Interviewer: The target is a YqiA/YcfP family alpha/beta fold hydrolase from Croceibacter atlanticus, and the binder is a nanobody, numbered sequentially rather than by an antibody scheme.

The target sequence is: MNILYLHGLDSSLSEEKLEVLKPHGNIFYPQLDYRENSNCLDYVLKQYKDLKFHAIIGSSMGGFLGYHISNALNAPALLFNPALAYRTVHQDMRLIINDKPNYKSLILGAKDTVVTPVSTLDFVSHHINSKTNFSIKIRQELEHRIPVNIFEEEVKIFFNQVITTNK

The starting nanobody is: QVQLQESGGGLVQPGGSLRLSCAASGFTFSDMGFRWYRQAPGEEREFVAFITPDGDDTNYADSVKGRFTISRDNGKNTLYLQMNSLKPEDTAVYFCVADDRRGPRSWGQGTQVTVSS

Modelled complex:
Amino acid sequence: MNILYLHGLDSSLSEEKLEVLKPHGNIFYPQLDYRENSNCLDYVLKQYKDLKFHAIIGSSMGGFLGYHISNALNAPALLFNPALAYRTVHQDMRLIINDKPNYKSLILGAKDTVVTPVSTLDFVSHHINSKTNFSIKIRQELEHRIPVNIFEEEVKIFFNQVITTNK
Amino acid sequence: QVQLQESGGGLVQPGGSLRLSCAASGFTFSDMGFRWYRQAPGEEREFVAFITPDGDDTNYADSVKGRFTISRDNGKNTLYLQMNSLKPEDTAVYFCVADDRRGPRSWGQGTQVTVSS
């Protein structure tokens, strides 16, 4: 199983979180230079054009990118506090039409003041007619950054869901 | 172990051109993507350009689009960066970076490019 991880703005995949992901497959976690490259979607699609991904995982800005990569690749996604409505750094996204059903699990921090759950729920409400099957969880104690223990819990749940629903 | 050696840096006038090379050894060159990064004094390293293993696809930082061209010769295990219409803000140490596509990257030692009158 090939797994794509997309970090947020000015961030990277920590060693602890990488160790959480490794039991689930082959992990690909590219450096994403959002500030210098407004076309990170193009970068990811070109870098992995000969590869099939079975899961997309992203946080914040990487959650926004992962949302659209999930649609482009028709792959299930686990998105933590995804910056779907608004972003402080511009990313040029070509029109992505969701042509096939896909699954997205959104994990929202109730205490997230950077990417508020209200803004994310509003975005989802305007995308009800899409072919995306949304699963939305609001974690009451969760802020913008995702502690390793919560990351591990949600990753395990997600991969159990992916195995059950895809086959 | 992956070994990367940049060359071709130097002093050039504004509006001039320079071609950087990166020789690679210790791995299968054709299986890897490559990047150029640069670092100006006191700043963080920034992305410049990317090329796929087969050489068919490229991606560029917004600041260099239309001026810089990344290319590769898989027969010579060599990566290139053609830099045209150089500006003083292009002054930096330029690094070639081998990417095995997973995450960890192998970096060269860098070559200095100085754009000044």

What is the site like?

Designer: Every structure and binding outcome here is a computed prediction, with nothing measured experimentally. The site on the target spans a strand and loop carrying Phe28, Tyr29, Gln31 and Asp33, and a helix carrying Tyr43, Lys46, Gln47 and Tyr48, with Asp50 just beyond.

Interviewer: Each round is compared with the parent, the best design so far. In the binder's CDR3, Arg105 rests against target Gln31. Is arginine 105 to tyrosine expected to increase affinity?

Designer: No; a large decrease is expected. The variant has no reliable pose, so its contacts are unknown. A rigid ring may be a poor replacement for a flexible, charged chain beside the target's glutamine.

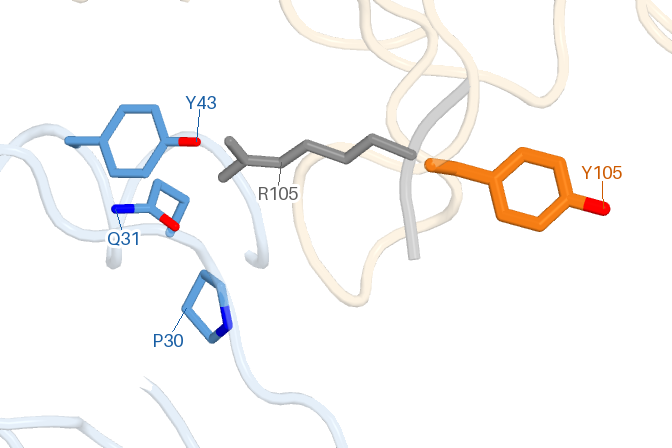
Arginine 105 to tyrosine, laid onto the parent's pose, with the old side chain gray, the new one orange, and target Pro30, Gln31 and Tyr43 blue. Only one of the repeated predictions is pictured each time, with dashes for its possible hydrogen bonds; a bond that most other predictions lack is treated as absent in the text.

Interviewer: Binder Gly103, also in CDR3, only grazes target Tyr29. Suppose glycine 103 to tryptophan were introduced. What would happen to binding?

Designer: It would probably weaken greatly, and no dependable complex emerges. The loop may lack room for a side chain here, or need a backbone shape that glycine adopts most easily.

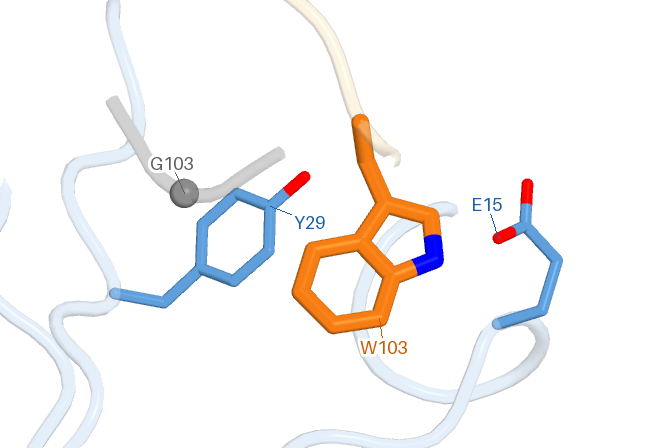
Glycine 103 to tryptophan, laid onto the parent's pose, with target Glu15 and Tyr29.

Interviewer: At that same light contact with target Tyr29, does glycine 103 to arginine disrupt association?

Designer: Yes, association is predicted to be severely disrupted, leaving the binder's placement uncertain. A flexible, charged residue fails as the aromatic one does, which suggests that glycine's smallness or backbone freedom matters.

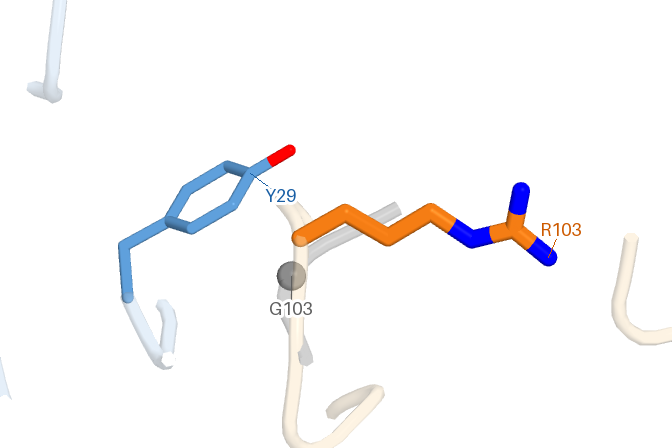
Glycine 103 to arginine, with target Tyr29.

Interviewer: Return to binder Arg105, lying against target Gln31. Predict the outcome of arginine 105 to glycine on complex formation.

Designer: Complex formation is predicted to be strongly disfavoured, with no settled pose. Since removing the side chain also hurts, crowding by a ring cannot explain both losses. Arginine probably contributes something of its own.

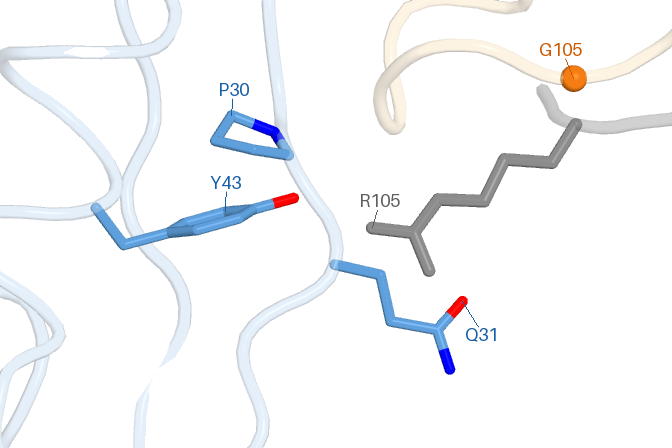
Arginine 105 to glycine, with target Pro30, Gln31 and Tyr43.

Interviewer: In CDR3, binder Arg101 forms a salt bridge with target Asp50 and a hydrogen bond to the backbone of target Gln47. It also leans on target Tyr48, with a backbone hydrogen bond there. Is the binder worse than the parent after arginine 101 to phenylalanine?

Designer: Yes, it is predicted to bind far worse, and it cannot be placed with confidence. Phenylalanine offers neither a charge nor side-chain hydrogen bonds, so losing the pairing with target Asp50 is a likely cause.

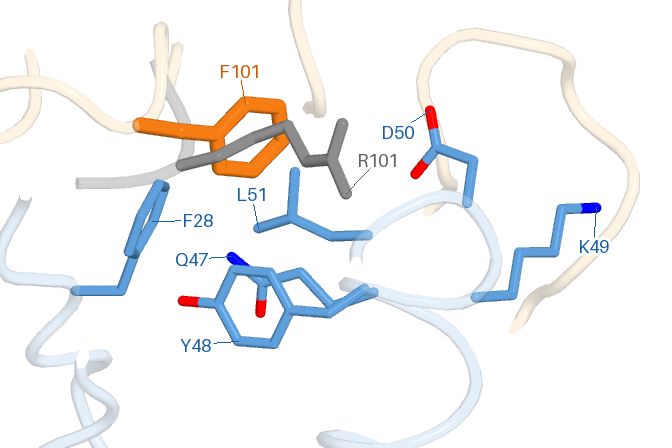
Arginine 101 to phenylalanine, laid onto the parent's pose, with target residues including Gln47, Tyr48 and Asp50.

Interviewer: Binder Gly33, in CDR1, has no consistent contact with the target. True or false: glycine 33 to valine strengthens binding.

Designer: True, predicted binding improves, and this becomes the parent. Val33 only brushes target Tyr43 and Gln47, but the pose shifts. Binder Thr52 now meets target Tyr43, binder Asp57 forms a salt bridge with target Lys46, and binder Asn59 trades its hydrogen bond to target Asn37 for one to the backbone of target Glu36.

The hydrogen bond from binder Tyr37 to target Asp33 is lost, as is the salt bridge from binder Asp54 to target Lys49. Valine may help more by reseating the binder against the helix than through its own contacts.

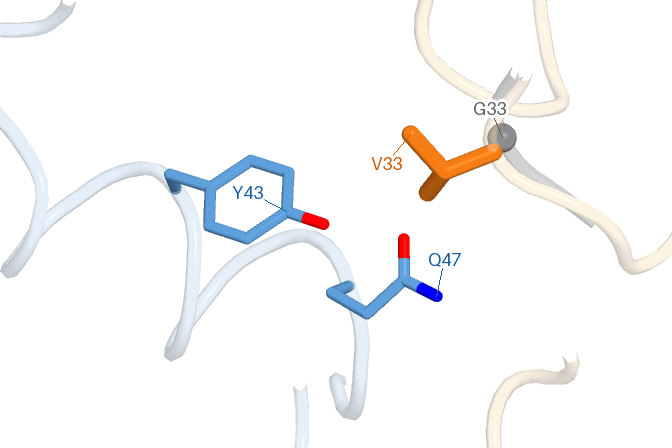
Glycine 33 to valine, with the old binder laid onto the new pose beside target Tyr43 and Gln47.

Interviewer: In this parent, binder Arg101 keeps its contacts with target Tyr48 and Asp50. Is arginine 101 to tyrosine expected to increase affinity?

Designer: No; a large decrease is expected, with no trustworthy pose. Tyrosine can hydrogen-bond, but like phenylalanine it is uncharged. Both results fit a need for positive charge opposite target Asp50, although ring shape could also be at fault.

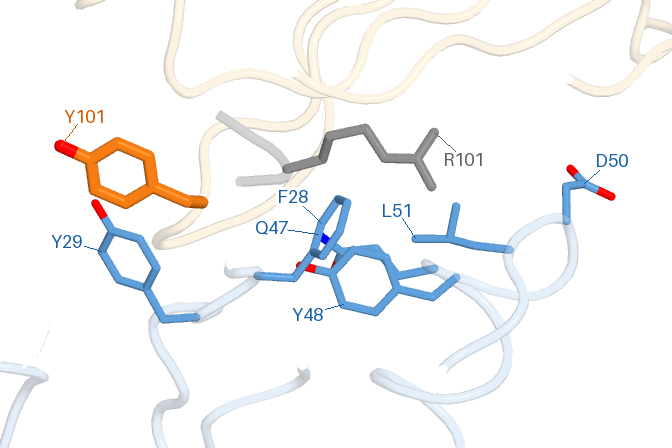
Arginine 101 to tyrosine, with target residues including Phe28, Tyr48 and Asp50.

Interviewer: Binder Val33 lightly touches target Tyr43 and Gln47. Suppose valine 33 to phenylalanine were introduced. What would happen to binding?

Designer: It would probably weaken sharply, and no clear docking arrangement remains. With valine ahead of both glycine and phenylalanine, the space beside the helix seems to suit a side chain of modest size.

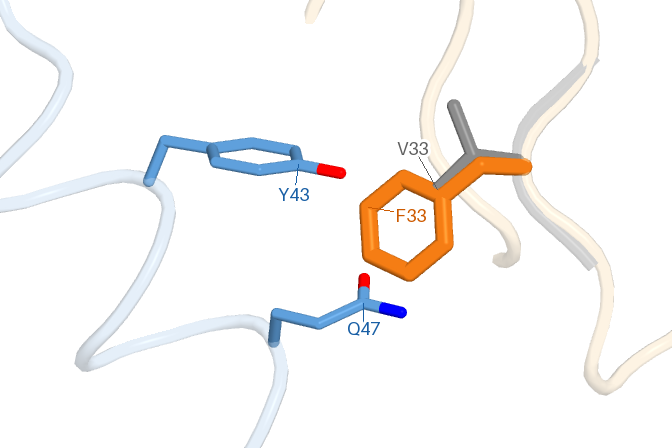
Valine 33 to phenylalanine, laid onto the parent's pose, with target Tyr43 and Gln47.

Interviewer: Binder Pro104, in CDR3, sits against target Tyr29. Does proline 104 to valine disrupt association?

Designer: No, association is predicted to be strongly promoted, and Val104 joins Val33 in the parent. The new valine only skims target Tyr29. Binder Arg101 also stops packing against target Tyr48, and binder Asn59 loses its hydrogen bond to the backbone of target Glu36.

These contacts do not explain the gain. Proline restricts the backbone and lacks an amide hydrogen, so replacing it may let CDR3 take a more suitable shape.

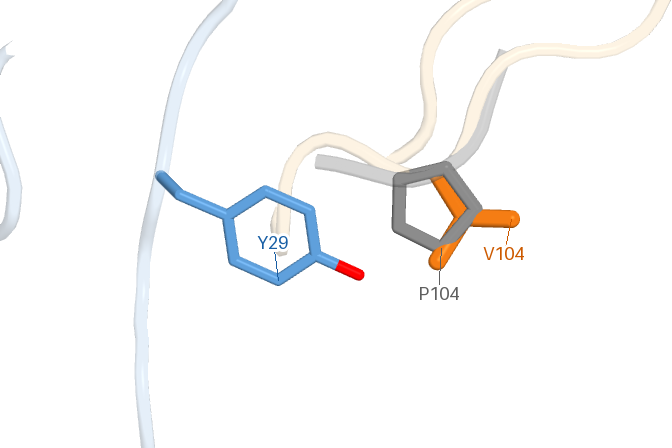
Proline 104 to valine, with target Tyr29.

Interviewer: In CDR1, binder Arg35 now has a hydrogen bond to the backbone of target Gln31 and a salt bridge with target Asp33. Predict the outcome of arginine 35 to lysine.

Designer: Complex formation is predicted to be disfavoured, so arginine stays. Lysine keeps both interactions, and binder Tyr37 even regains its hydrogen bond to target Asp33, so the contacts leave the decline unexplained. Arginine's flat, branched tip may make the same bonds with better geometry.

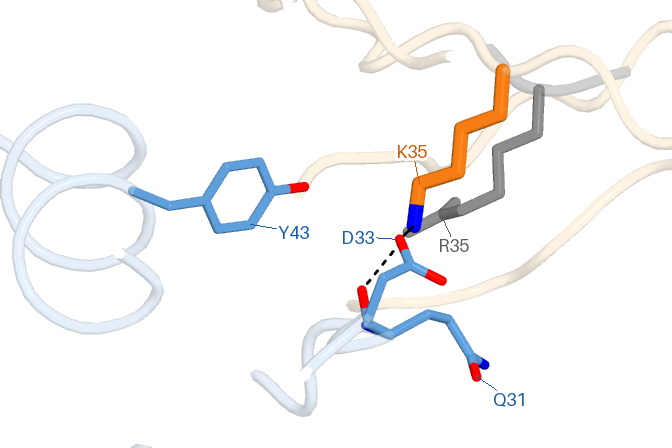
Arginine 35 to lysine, with target Gln31, Asp33 and Tyr43.

Interviewer: Binder Asp99, in CDR3, lies against target Gln31. Is the binder worse than the parent after aspartate 99 to methionine?

Designer: Yes, it is predicted to bind far worse, with no reliable complex to inspect. A longer, nonpolar chain may fit this polar spot less well than a short, charged one.

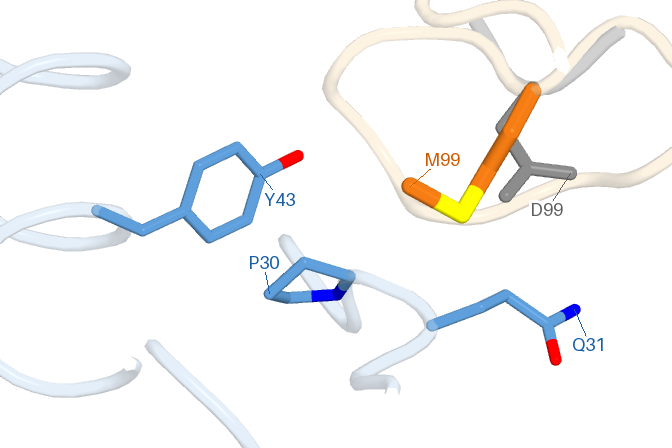
Aspartate 99 to methionine, laid onto the parent's pose, with target Pro30, Gln31 and Tyr43.

Interviewer: Binder Met32, in CDR1, makes no lasting contact with the target. True or false: methionine 32 to leucine strengthens binding.

Designer: False; predicted binding is essentially unchanged, and the parent keeps methionine. Leucine does not engage the target either, so this exchange of hydrophobic residues probably leaves the interface alone.

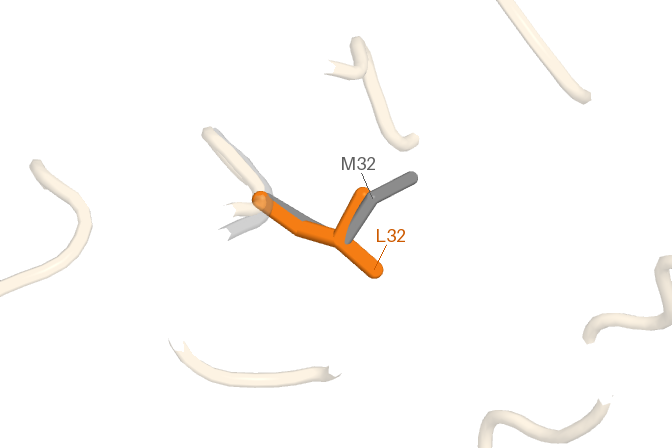
Methionine 32 to leucine, with no target residue close enough to be drawn.

Interviewer: Binder Arg105 still rests on target Gln31. Is arginine 105 to lysine expected to increase affinity?

Designer: No; a large decrease is expected, and the pose becomes uncertain. Positive charge alone appears insufficient. Taken with tyrosine and glycine, this points to arginine's particular reach or its guanidinium group.

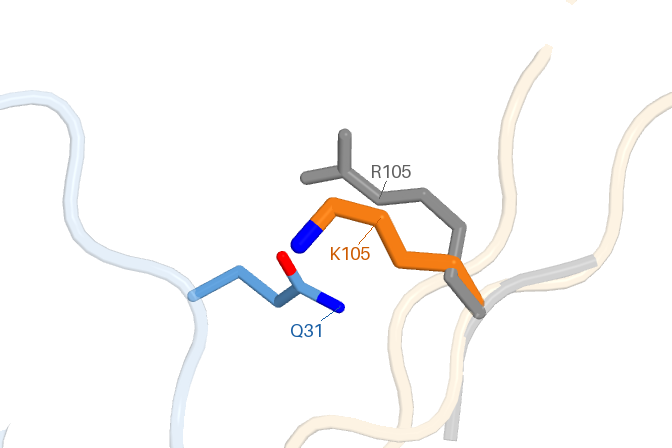
Arginine 105 to lysine, laid onto the parent's pose, with target Gln31.

Interviewer: In CDR3, binder Arg102 lies against target Phe28, and its backbone hydrogen-bonds to that of target Tyr29. Suppose arginine 102 to valine were introduced. What would happen to binding?

Designer: It would probably weaken a great deal, and no convincing pose is found. Valine could in principle keep the backbone bond, but its short, branched side chain may fail to cover target Phe28, or may distort the loop.

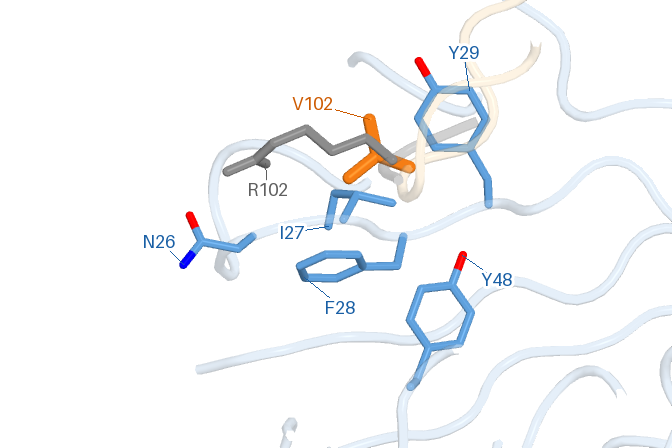
Arginine 102 to valine, laid onto the parent's pose, with target residues including Phe28 and Tyr29.

Interviewer: Back at binder Asp99, against target Gln31, does aspartate 99 to glutamine disrupt association?

Designer: Yes, severe disruption is predicted, without a dependable placement. Polarity alone seems not to be enough. Glutamine and methionine are both longer than aspartate and both neutral, so length, charge or both may matter.

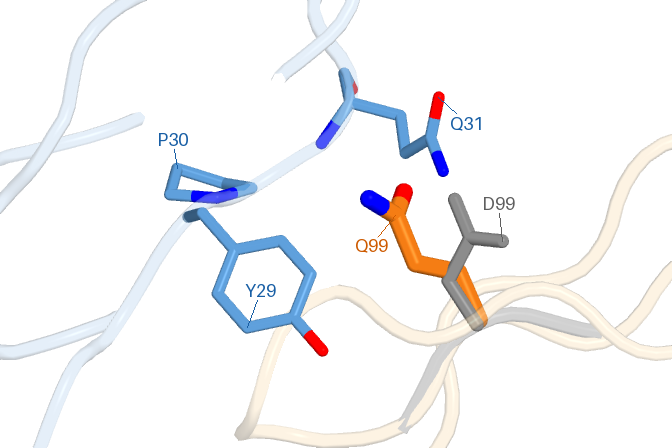
Aspartate 99 to glutamine, laid onto the parent's pose, with target Tyr29, Pro30 and Gln31.

Interviewer: Which design comes out best overall?

Designer: The one combining glycine 33 to valine with proline 104 to valine. It is predicted to bind far better than the start, and its interface is modelled with confidence.

Its sequence is: QVQLQESGGGLVQPGGSLRLSCAASGFTFSDMVFRWYRQAPGEEREFVAFITPDGDDTNYADSVKGRFTISRDNGKNTLYLQMNSLKPEDTAVYFCVADDRRGVRSWGQGTQVTVSS

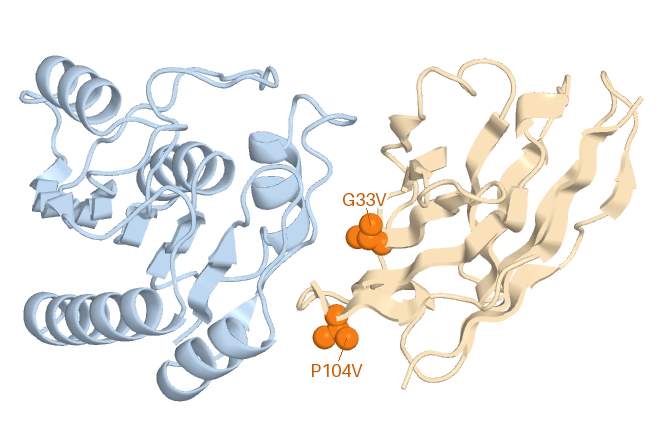
The whole final complex, with the target pale blue, the binder pale orange, and the substituted side chains Val33 and Val104 as orange spheres.

Interviewer: What does this target want from a binder?

Designer: The predictions favour a CDR3 that follows the target's strand and loop. Binder Arg102 covers target Phe28 and pairs with the backbone of target Tyr29, while binder Asp99, Gly103 and Arg105 gather around target Gln31. Binder Arg35 and Arg101 supply positive charge for target Asp33 and Asp50, respectively.

On the helix, target Lys46 pairs with binder Asp54, Asp56 and Asp57, target Tyr43 meets binder Phe50 and Thr52, and target Gln47 meets binder Pro53. In the framework, binder Phe47 rests on target Glu36. No round tests these CDR2 and framework residues, so their importance is less certain.

The predictions also favour valine at binder positions 33 and 104, though neither makes much contact. They argue against aromatic rings at binder positions 33, 101 and 105, large residues at 103, longer neutral ones at 99, and shortening the arginines at 102 or 105. Even lysine falls short of arginine at 35 and 105, so this target appears to need the shape of those side chains as well as their charge.